# Designing a minibinder against translation initiation factor IF-1

The target is translation initiation factor IF-1 from *Rickettsia bellii*.

Target sequence: MSKDDLIQFTGTVIELAPNATFRVKLENGHVIIAHTAGRMRKNRIRILLGDKVTVEMTPYDLTKGRVILRHQS

Starting binder sequence: NPEIRRLRRRIRRWKRIIRHYKRQLALFKRLAARSPERPSQYAINAETVAMMLRAARRKLRALRRALRRAIRAAQ

Structure prediction before any mutation:
């Protein structure tokens, strides 16, 4: 899936899970399972409970996403 | 023109995605109407699909604008 086929949303981290995965609650209450983007992992950006994040989702899987940005609280 | 062909392919793909979201939205709305009230998971799913549908429509509009520009630039 090319970069142009991706959709971005803002959400809040509500759970930390093993293997750099997270549960992220979107503004409408929908919860996805997300992992950090490779660039964030290379930069050692830590994701904590309550962090506001931007997630990248494909149009075909409403349950999974990738964290691409951590916002300031 | 390779750019025009690429844009047309992406437009066709996003049209299919939008049709899929419309069907899914209708389904989740029907299921939510049949479910007991307390934010139904089907109602939450419908809102998520509606968000995705709005984003998909924005993408399609942007692609159509880009196609018009590419056609004009090729004249």
């Amino acid at each position: 899936m090319s970069k142009d086929d991706l959709i971005q949303f803002t959400g809040t981290v509500i759970e930390l899970a093993p293997n750099a995965t997270f549960r992220v609650k979107l503004e409408n209450g929908h919860v996805i399972i997300a992992h950090t983007a490779g660039r964030m992992r290379k930069n050692r950006i830590r994701i904590l409970l309550g962090d506001k994040v931007t997630v990248e989702m494909t149009p075909y899987d409403l349950t999974k996403g990738r964290v691409i940005l951590r916002h300031q609280s | 023109n390779p750019e025009i062909r690429r844009l047309r392919r992406r437009i066709r793909r996003w049209k299919r995605i939008i049709r899929h979201y419309k069907r899914q939205l209708a389904l989740f709305k029907r299921l939510a109407a049949r479910s007991p009230e307390r934010p139904s998971q089907y109602a939450i799913n419908a809102e998520t699909v509606a968000m995705m549908l709005r984003a998909a429509r924005r993408k399609l509009r942007a692609l159509r604008r880009a196609l018009r520009r590419a056609i004009r630039a090729a004249q």

Every structure here, and every judgment that a swap strengthens, weakens or maintains binding, comes from computation rather than measurement.

## Trial 1

The binder receives tyrosine in place of Arg10, lysine in place of Trp14, histidine in place of Ile44 and leucine in place of Met51. It ranks lower than the starting design, which remains the running best. Neither design can be placed reliably on the target, so contacts cannot explain the difference.

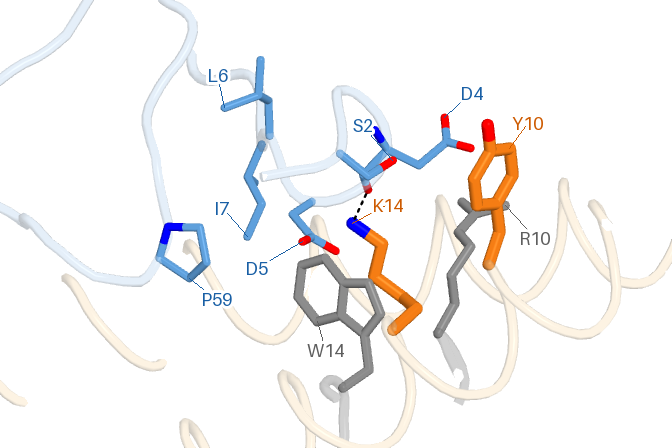
Lysine in place of Trp14 and tyrosine in place of Arg10 (old side chains gray, new orange), with target residues including Asp4, Asp5, Ile7 and Pro59 in blue. The close-ups each come from a single predicted structure, whose polar contacts are dashed; only those that persist from model to model count as bonds in the text.

## Trial 2

With asparagine in place of Arg38, in the binder's loop, and leucine in place of Ala43, in helix 2, the design ranks about level with the running best. Its position on the target is still uncertain, and the pair is not kept.

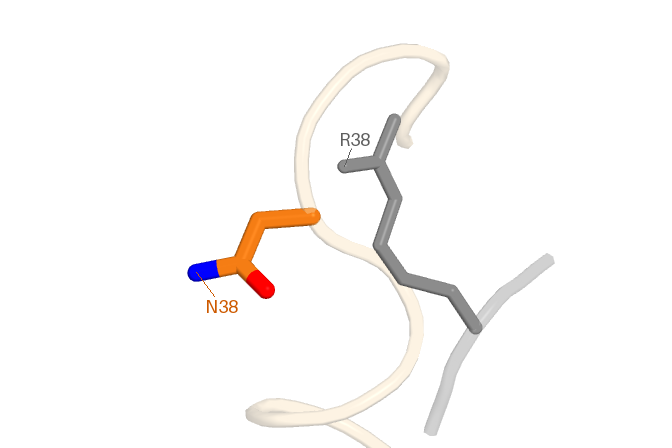
Asparagine in place of Arg38, with the old binder overlaid on the new pose and no target residue near enough to draw.

## Trial 3

Isoleucine in place of Pro39 leaves the modelled interaction essentially unchanged. Replacing this rigid residue at the start of helix 2 yields no clear binding mode, and the starting design stays.

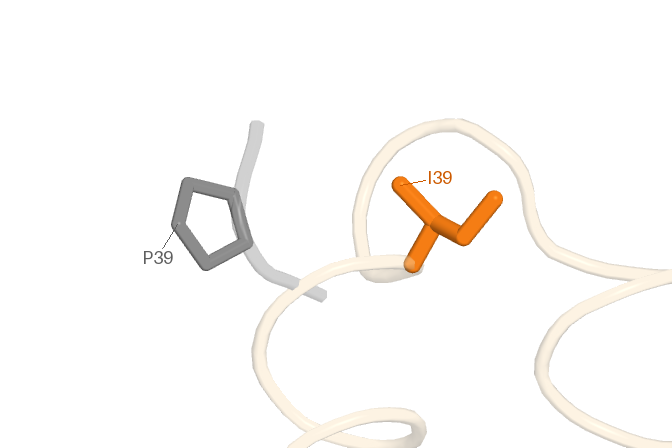
Isoleucine in place of Pro39, with the old binder overlaid on the new pose and no target residue within drawing range.

## Trial 4

Tyrosine in place of both Arg10 and Lys59 scores below the running best. Each binder helix trades a positive charge for an aromatic ring, but without a dependable complex the cause remains open.

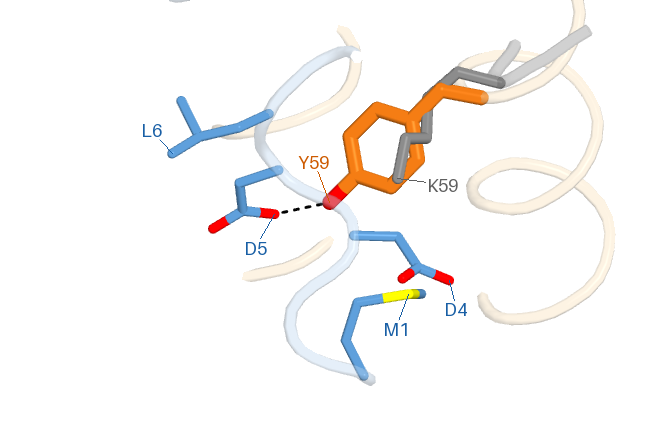
Tyrosine in place of Lys59, with target Met1, Asp4, Asp5 and Leu6.

## Trial 5

With serine in place of Glu47, in helix 2, the modelled interaction gets much stronger. The binder now takes up a defined position, in which Ser47 rests against target Asn28 and hydrogen-bonds to it. A small, neutral hydroxyl probably suits this amide better than a longer, charged glutamate, which is costly to remove from water. This design becomes the running best.

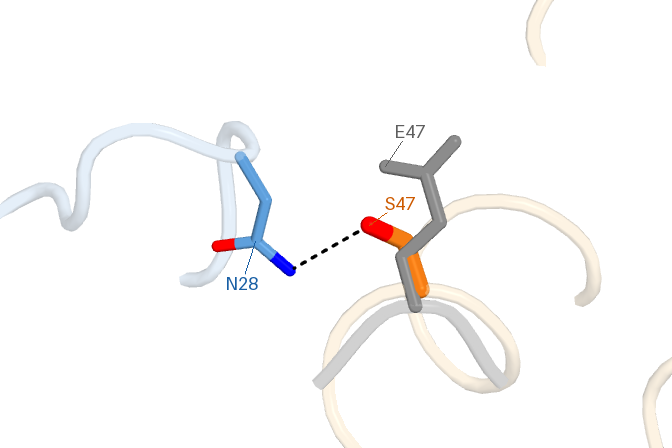
Serine in place of Glu47, with target Asn28.

## Trial 6

This trial puts asparagine in place of Arg6, lysine in place of Arg10, leucine in place of Thr48 and arginine in place of Ile71. The design ranks far lower and loses its defined position.

In the running best, binder Arg10 forms a salt bridge and a backbone hydrogen bond with target Asp4. Binder Thr48 hydrogen-bonds to target Asn28 and lies against target His30. Since binder Arg6 and Ile71 make no consistent contact, positions 10 and 48 are the likelier causes, though neither is isolated.

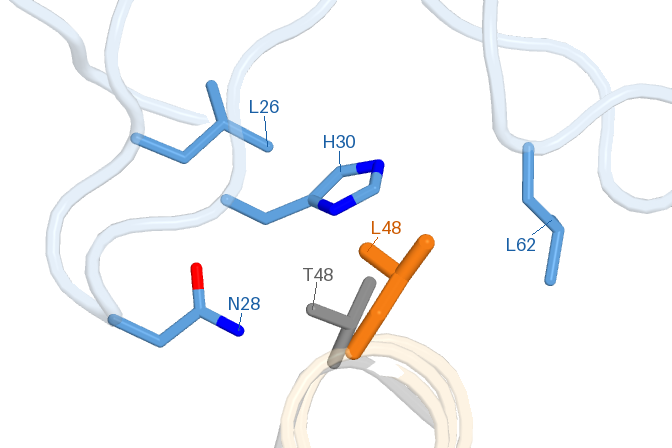
Leucine in place of Thr48, with target Leu26, Asn28, His30 and Leu62.

## Trial 7

The swaps are histidine in place of Tyr21, proline in place of Tyr42, valine in place of Thr48 and tyrosine in place of Val49. The ranking hardly moves, and none is carried forward.

Binder His21 preserves tyrosine's hydrogen bond to the backbone of target Pro59, and position 42 remains without steady contact. Val48, shaped like threonine but lacking its hydroxyl, loses the bond to target Asn28 while contacting target His30 and Leu62. Binder Tyr49 reaches that leucine more fully than valine does, and binder Arg13 and His20 gain packing against target Asp5 and Tyr60, respectively. The added packing may offset the lost bond.

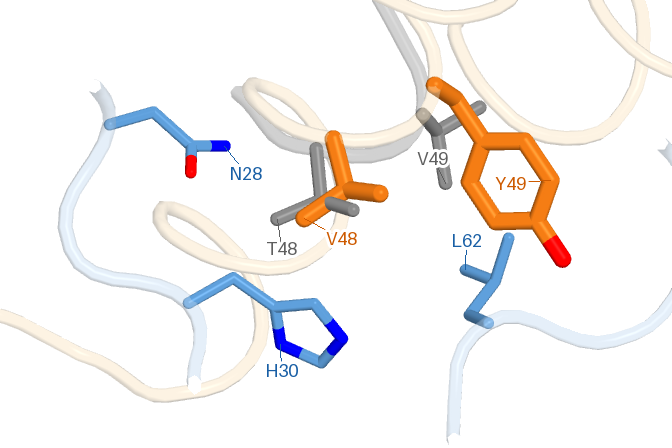
Valine in place of Thr48 and tyrosine in place of Val49, with target Asn28, His30 and Leu62.

## Trial 8

Tyrosine in place of Arg10, together with histidine in place of Met51, makes the modelled interaction much weaker. No reliable complex emerges. The first swap removes the charge that pairs with target Asp4, and the second puts a polar ring where methionine meets target Phe9, Leu26 and Asn28. Either could be responsible.

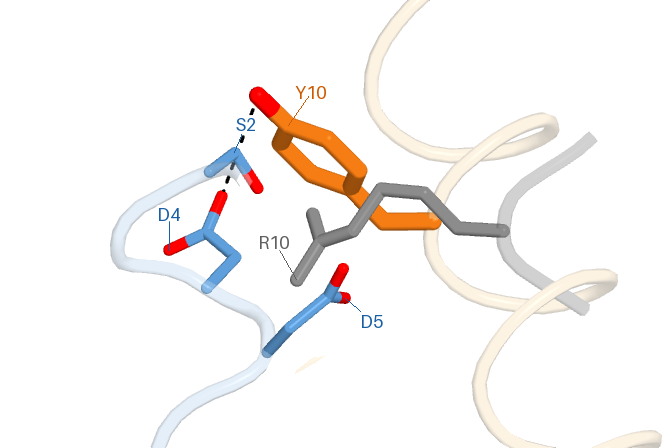
Tyrosine in place of Arg10, with target Ser2, Asp4 and Asp5.

## Trial 9

Asparagine in place of Met51, alone, scores far below the running best, and the binder's placement becomes uncertain. Methionine's long, flexible side chain extends from helix 2 to cover the nonpolar target residues Phe9 and Leu26. Asparagine is probably too short and too polar to do the same.

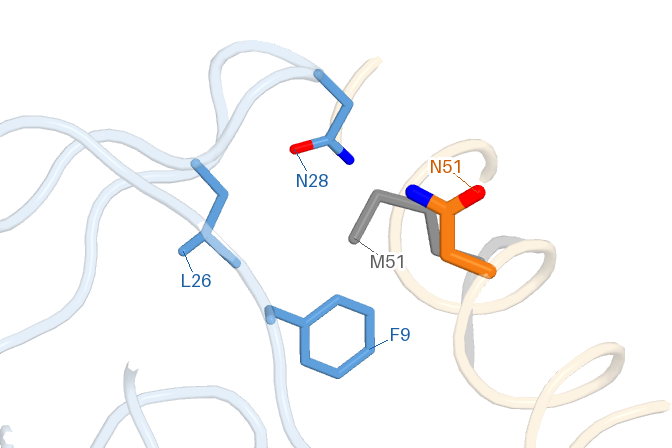
Asparagine in place of Met51, with target Phe9, Leu26 and Asn28.

## Trial 10

With glutamate in place of Tyr21 and valine in place of Met51, the design ranks lower. Binder Glu21 touches target Pro59, but its carboxylate cannot donate tyrosine's hydrogen bond to the backbone. Val51 retains target Phe9 and loses target Leu26 and Asn28, suggesting that reach matters as well as hydrophobicity.

Other helix 1 contacts shift too: binder Trp14, for example, leaves target Ile7 and Pro59 for Asp4. The two swaps' shares of the decline cannot be separated.

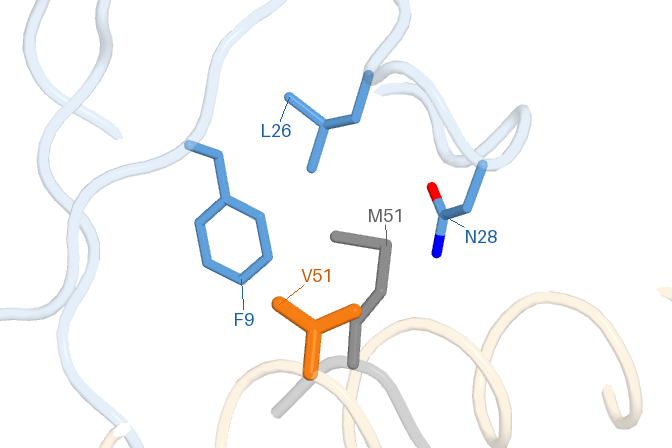
Valine in place of Met51, with target Phe9, Leu26 and Asn28.

## Trial 11

Asparagine in place of Trp14, in helix 1, ranks far lower and leaves no trustworthy pose. Tryptophan hydrogen-bonds to target Asp5 while spreading across that residue and target Ile7 and Pro59. Asparagine can also donate a hydrogen bond, so the broad ring is probably what is missed most.

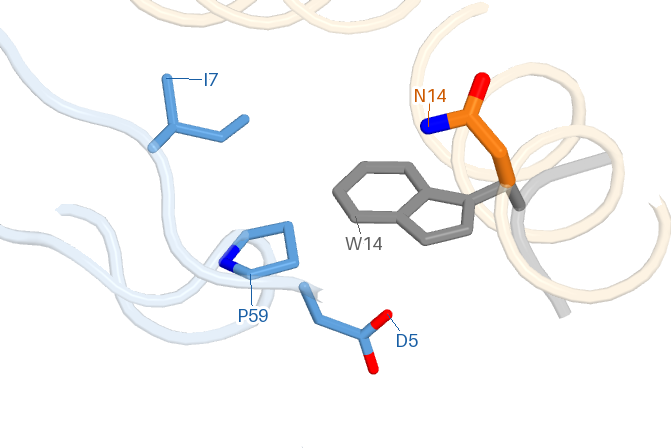
Asparagine in place of Trp14, with target Asp5, Ile7 and Pro59.

## Trial 12

The binder takes tyrosine in place of Arg10, methionine in place of Arg13, asparagine in place of Trp14 and histidine in place of Lys59. The modelled interaction gets much weaker, with no settled binding mode.

The swaps remove the arginines that form salt bridges with target Asp4 and Asp5, and the lysine that bonds to the backbone of Asp4. The Trp14 swap causes a large drop by itself, so the cost of the others is unknown.

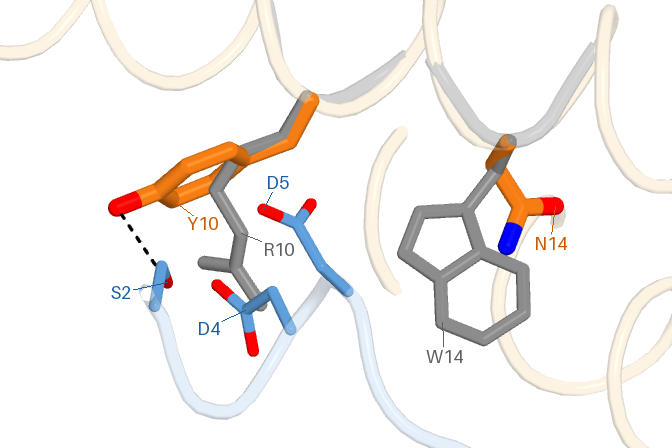
Tyrosine in place of Arg10 and asparagine in place of Trp14, with the old binder overlaid on the new pose beside target Ser2, Asp4 and Asp5.

## Trial 13

Isoleucine in place of Met52 scores below the running best. It keeps methionine's contacts with target Phe9 and Leu62 and adds target Ile7. Farther along helix 2, however, binder Ala55 loses target Ile7, and binder Lys59 loses its backbone bond to target Asp4. The branched side chain may alter how the helix sits, outweighing new contacts made by binder Arg13 and Trp14.

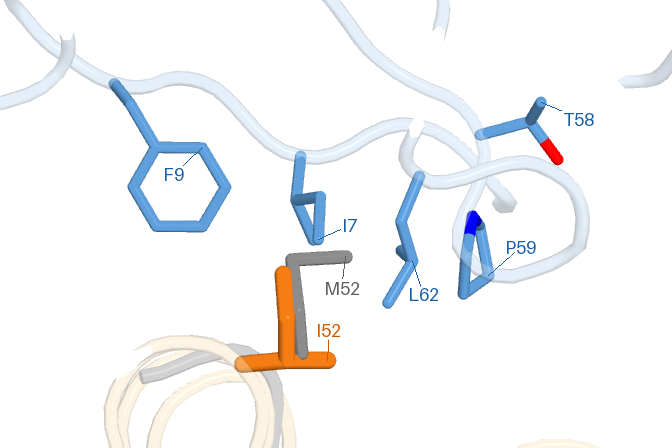
Isoleucine in place of Met52, with target Ile7, Phe9, Thr58, Pro59 and Leu62.

## Trial 14

With tyrosine in place of Phe28, in helix 1, and isoleucine in place of Pro39, the design ranks slightly higher. Neither position contacts the target consistently before or after, so contacts do not explain the small gain. Both swaps enter the running best.

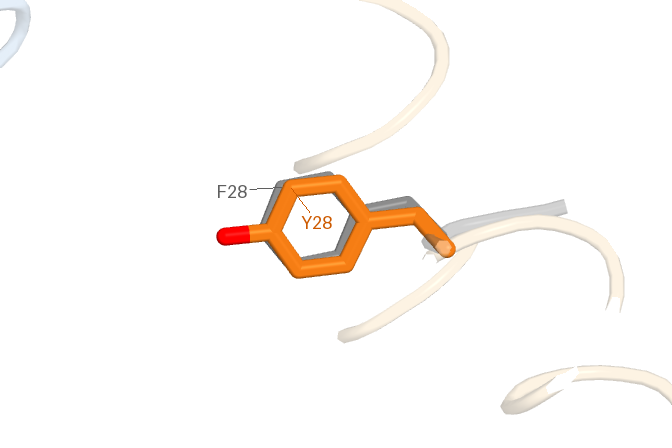
Tyrosine in place of Phe28, with no target residue close enough to show.

## Trial 15

This trial combines lysine in place of Ala26, leucine in place of Ala43, serine in place of Val49 and methionine in place of Lys59. The modelled interaction gets stronger, and all four are carried forward.

Binder positions 26 and 43 have no lasting contact either way. Ser49 gives up valine's glancing contact with target Leu62, and Met59 grazes only target Leu6, where lysine also brushes Asp4. The gains lie elsewhere: binder Met52 adds target Ile7 and Pro59, while binder Tyr21 shifts its packing from target Pro59 to Leu62. The benefit may therefore be indirect, and no single swap can be credited.

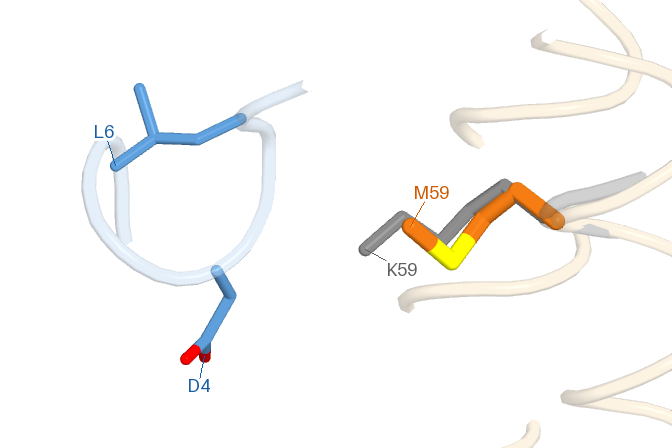
Methionine in place of Lys59, with target Asp4 and Leu6.

## Trial 16

Lysine in place of Ile17, valine in place of Tyr21, serine in place of Met51 and isoleucine in place of Met52 together score far below the running best. The binder can no longer be positioned reliably.

Binder Ile17 otherwise lies against target Pro59 and Tyr60, Tyr21 bonds to the target backbone, and the methionines cover target Ile7, Phe9, Leu26, Pro59 and Leu62. Charged or shorter side chains plausibly leave this largely nonpolar surface poorly matched.

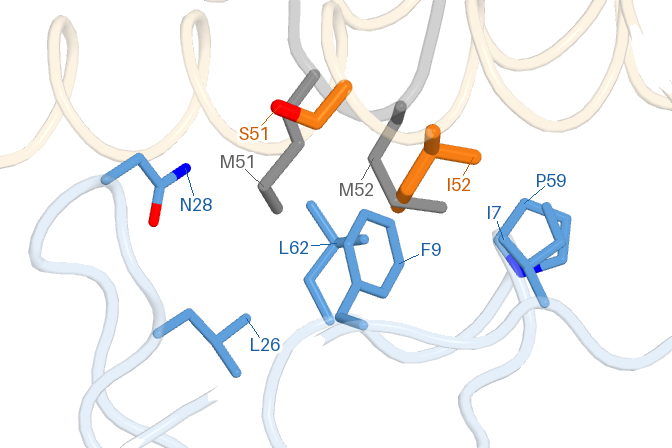
Isoleucine in place of Met52 and serine in place of Met51, with target residues including Ile7, Phe9, Leu26 and Leu62.

## Trial 17

With leucine in place of Ser47, the modelled interaction gets weaker. Leucine cannot make serine's hydrogen bond and only skims target Asn28, while binder Met52 loses target Ile7. The complex remains defined, unlike those with glutamate here, which hints that serine helps both by bonding and by being uncharged.

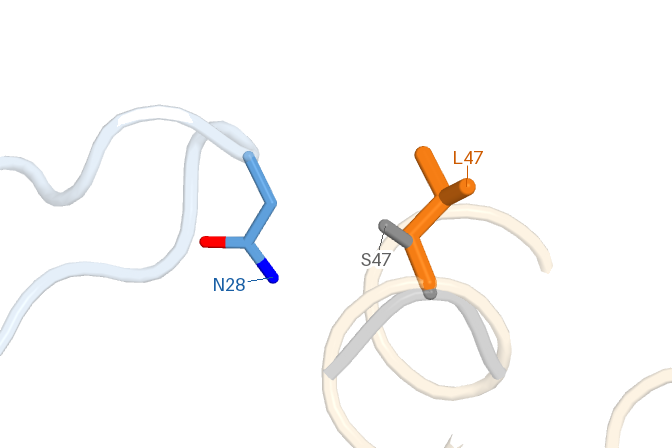
Leucine in place of Ser47, with target Asn28.

## Trial 18

The design carries asparagine in place of Trp14, lysine in place of Ser47, tyrosine in place of Thr48 and isoleucine in place of Met51. It ranks far lower and has no dependable pose. Larger residues replace both hydrogen-bond partners of target Asn28, and a branched one replaces the methionine over target Phe9 and Leu26. Losing Trp14 could, however, account for the drop alone.

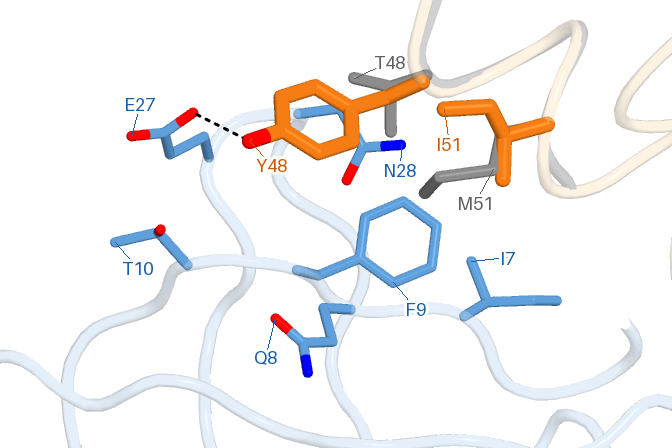
Tyrosine in place of Thr48 and isoleucine in place of Met51, with the old binder overlaid on the new pose near target residues including Ile7, Phe9 and Asn28.

## The resulting design

The overall best is the design from trial 15: NPEIRRLRRRIRRWKRIIRHYKRQLKLYKRLAARSPERISQYLINASTSAMMLRAARRMLRALRRALRRAIRAAQ

It carries Lys26, Tyr28, Ile39, Leu43, Ser47, Ser49 and Met59, and ranks far higher than the start. Its interface is predicted with moderate confidence.

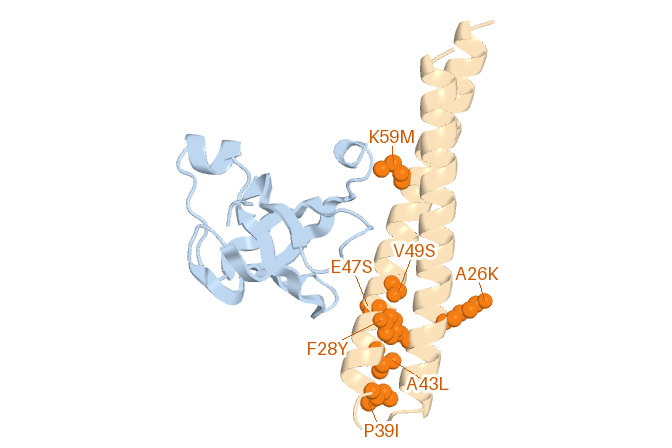
The whole final complex, with the target pale blue, the binder pale orange and side chains that differ from the start as orange spheres.

## What this target wants from a binder

On binder helix 1, the predictions favor arginines at 6, 10 and 13 facing target Asp4 and Asp5, and the broad ring of Trp14 across target Asp5, Ile7 and Pro59. Nonpolar Ile17 and a hydrogen-bond donor at 21 complete the binder's contacts around that proline.

On helix 2, they favor small hydroxyl-bearing Ser47 beside target Asn28. Binder Thr48 bonds to the same residue, although valine is tolerated in one combination, and joins binder Ile44 against target His30. Flexible methionines at 51 and 52, with Ala55, cover the nonpolar patch around target Phe9.

Single swaps argue against glutamate or leucine at 47, a short polar residue at 14 or 51, and branched isoleucine at 52. Replacing binder Arg10 also looks unfavorable, though that evidence comes only from combined swaps.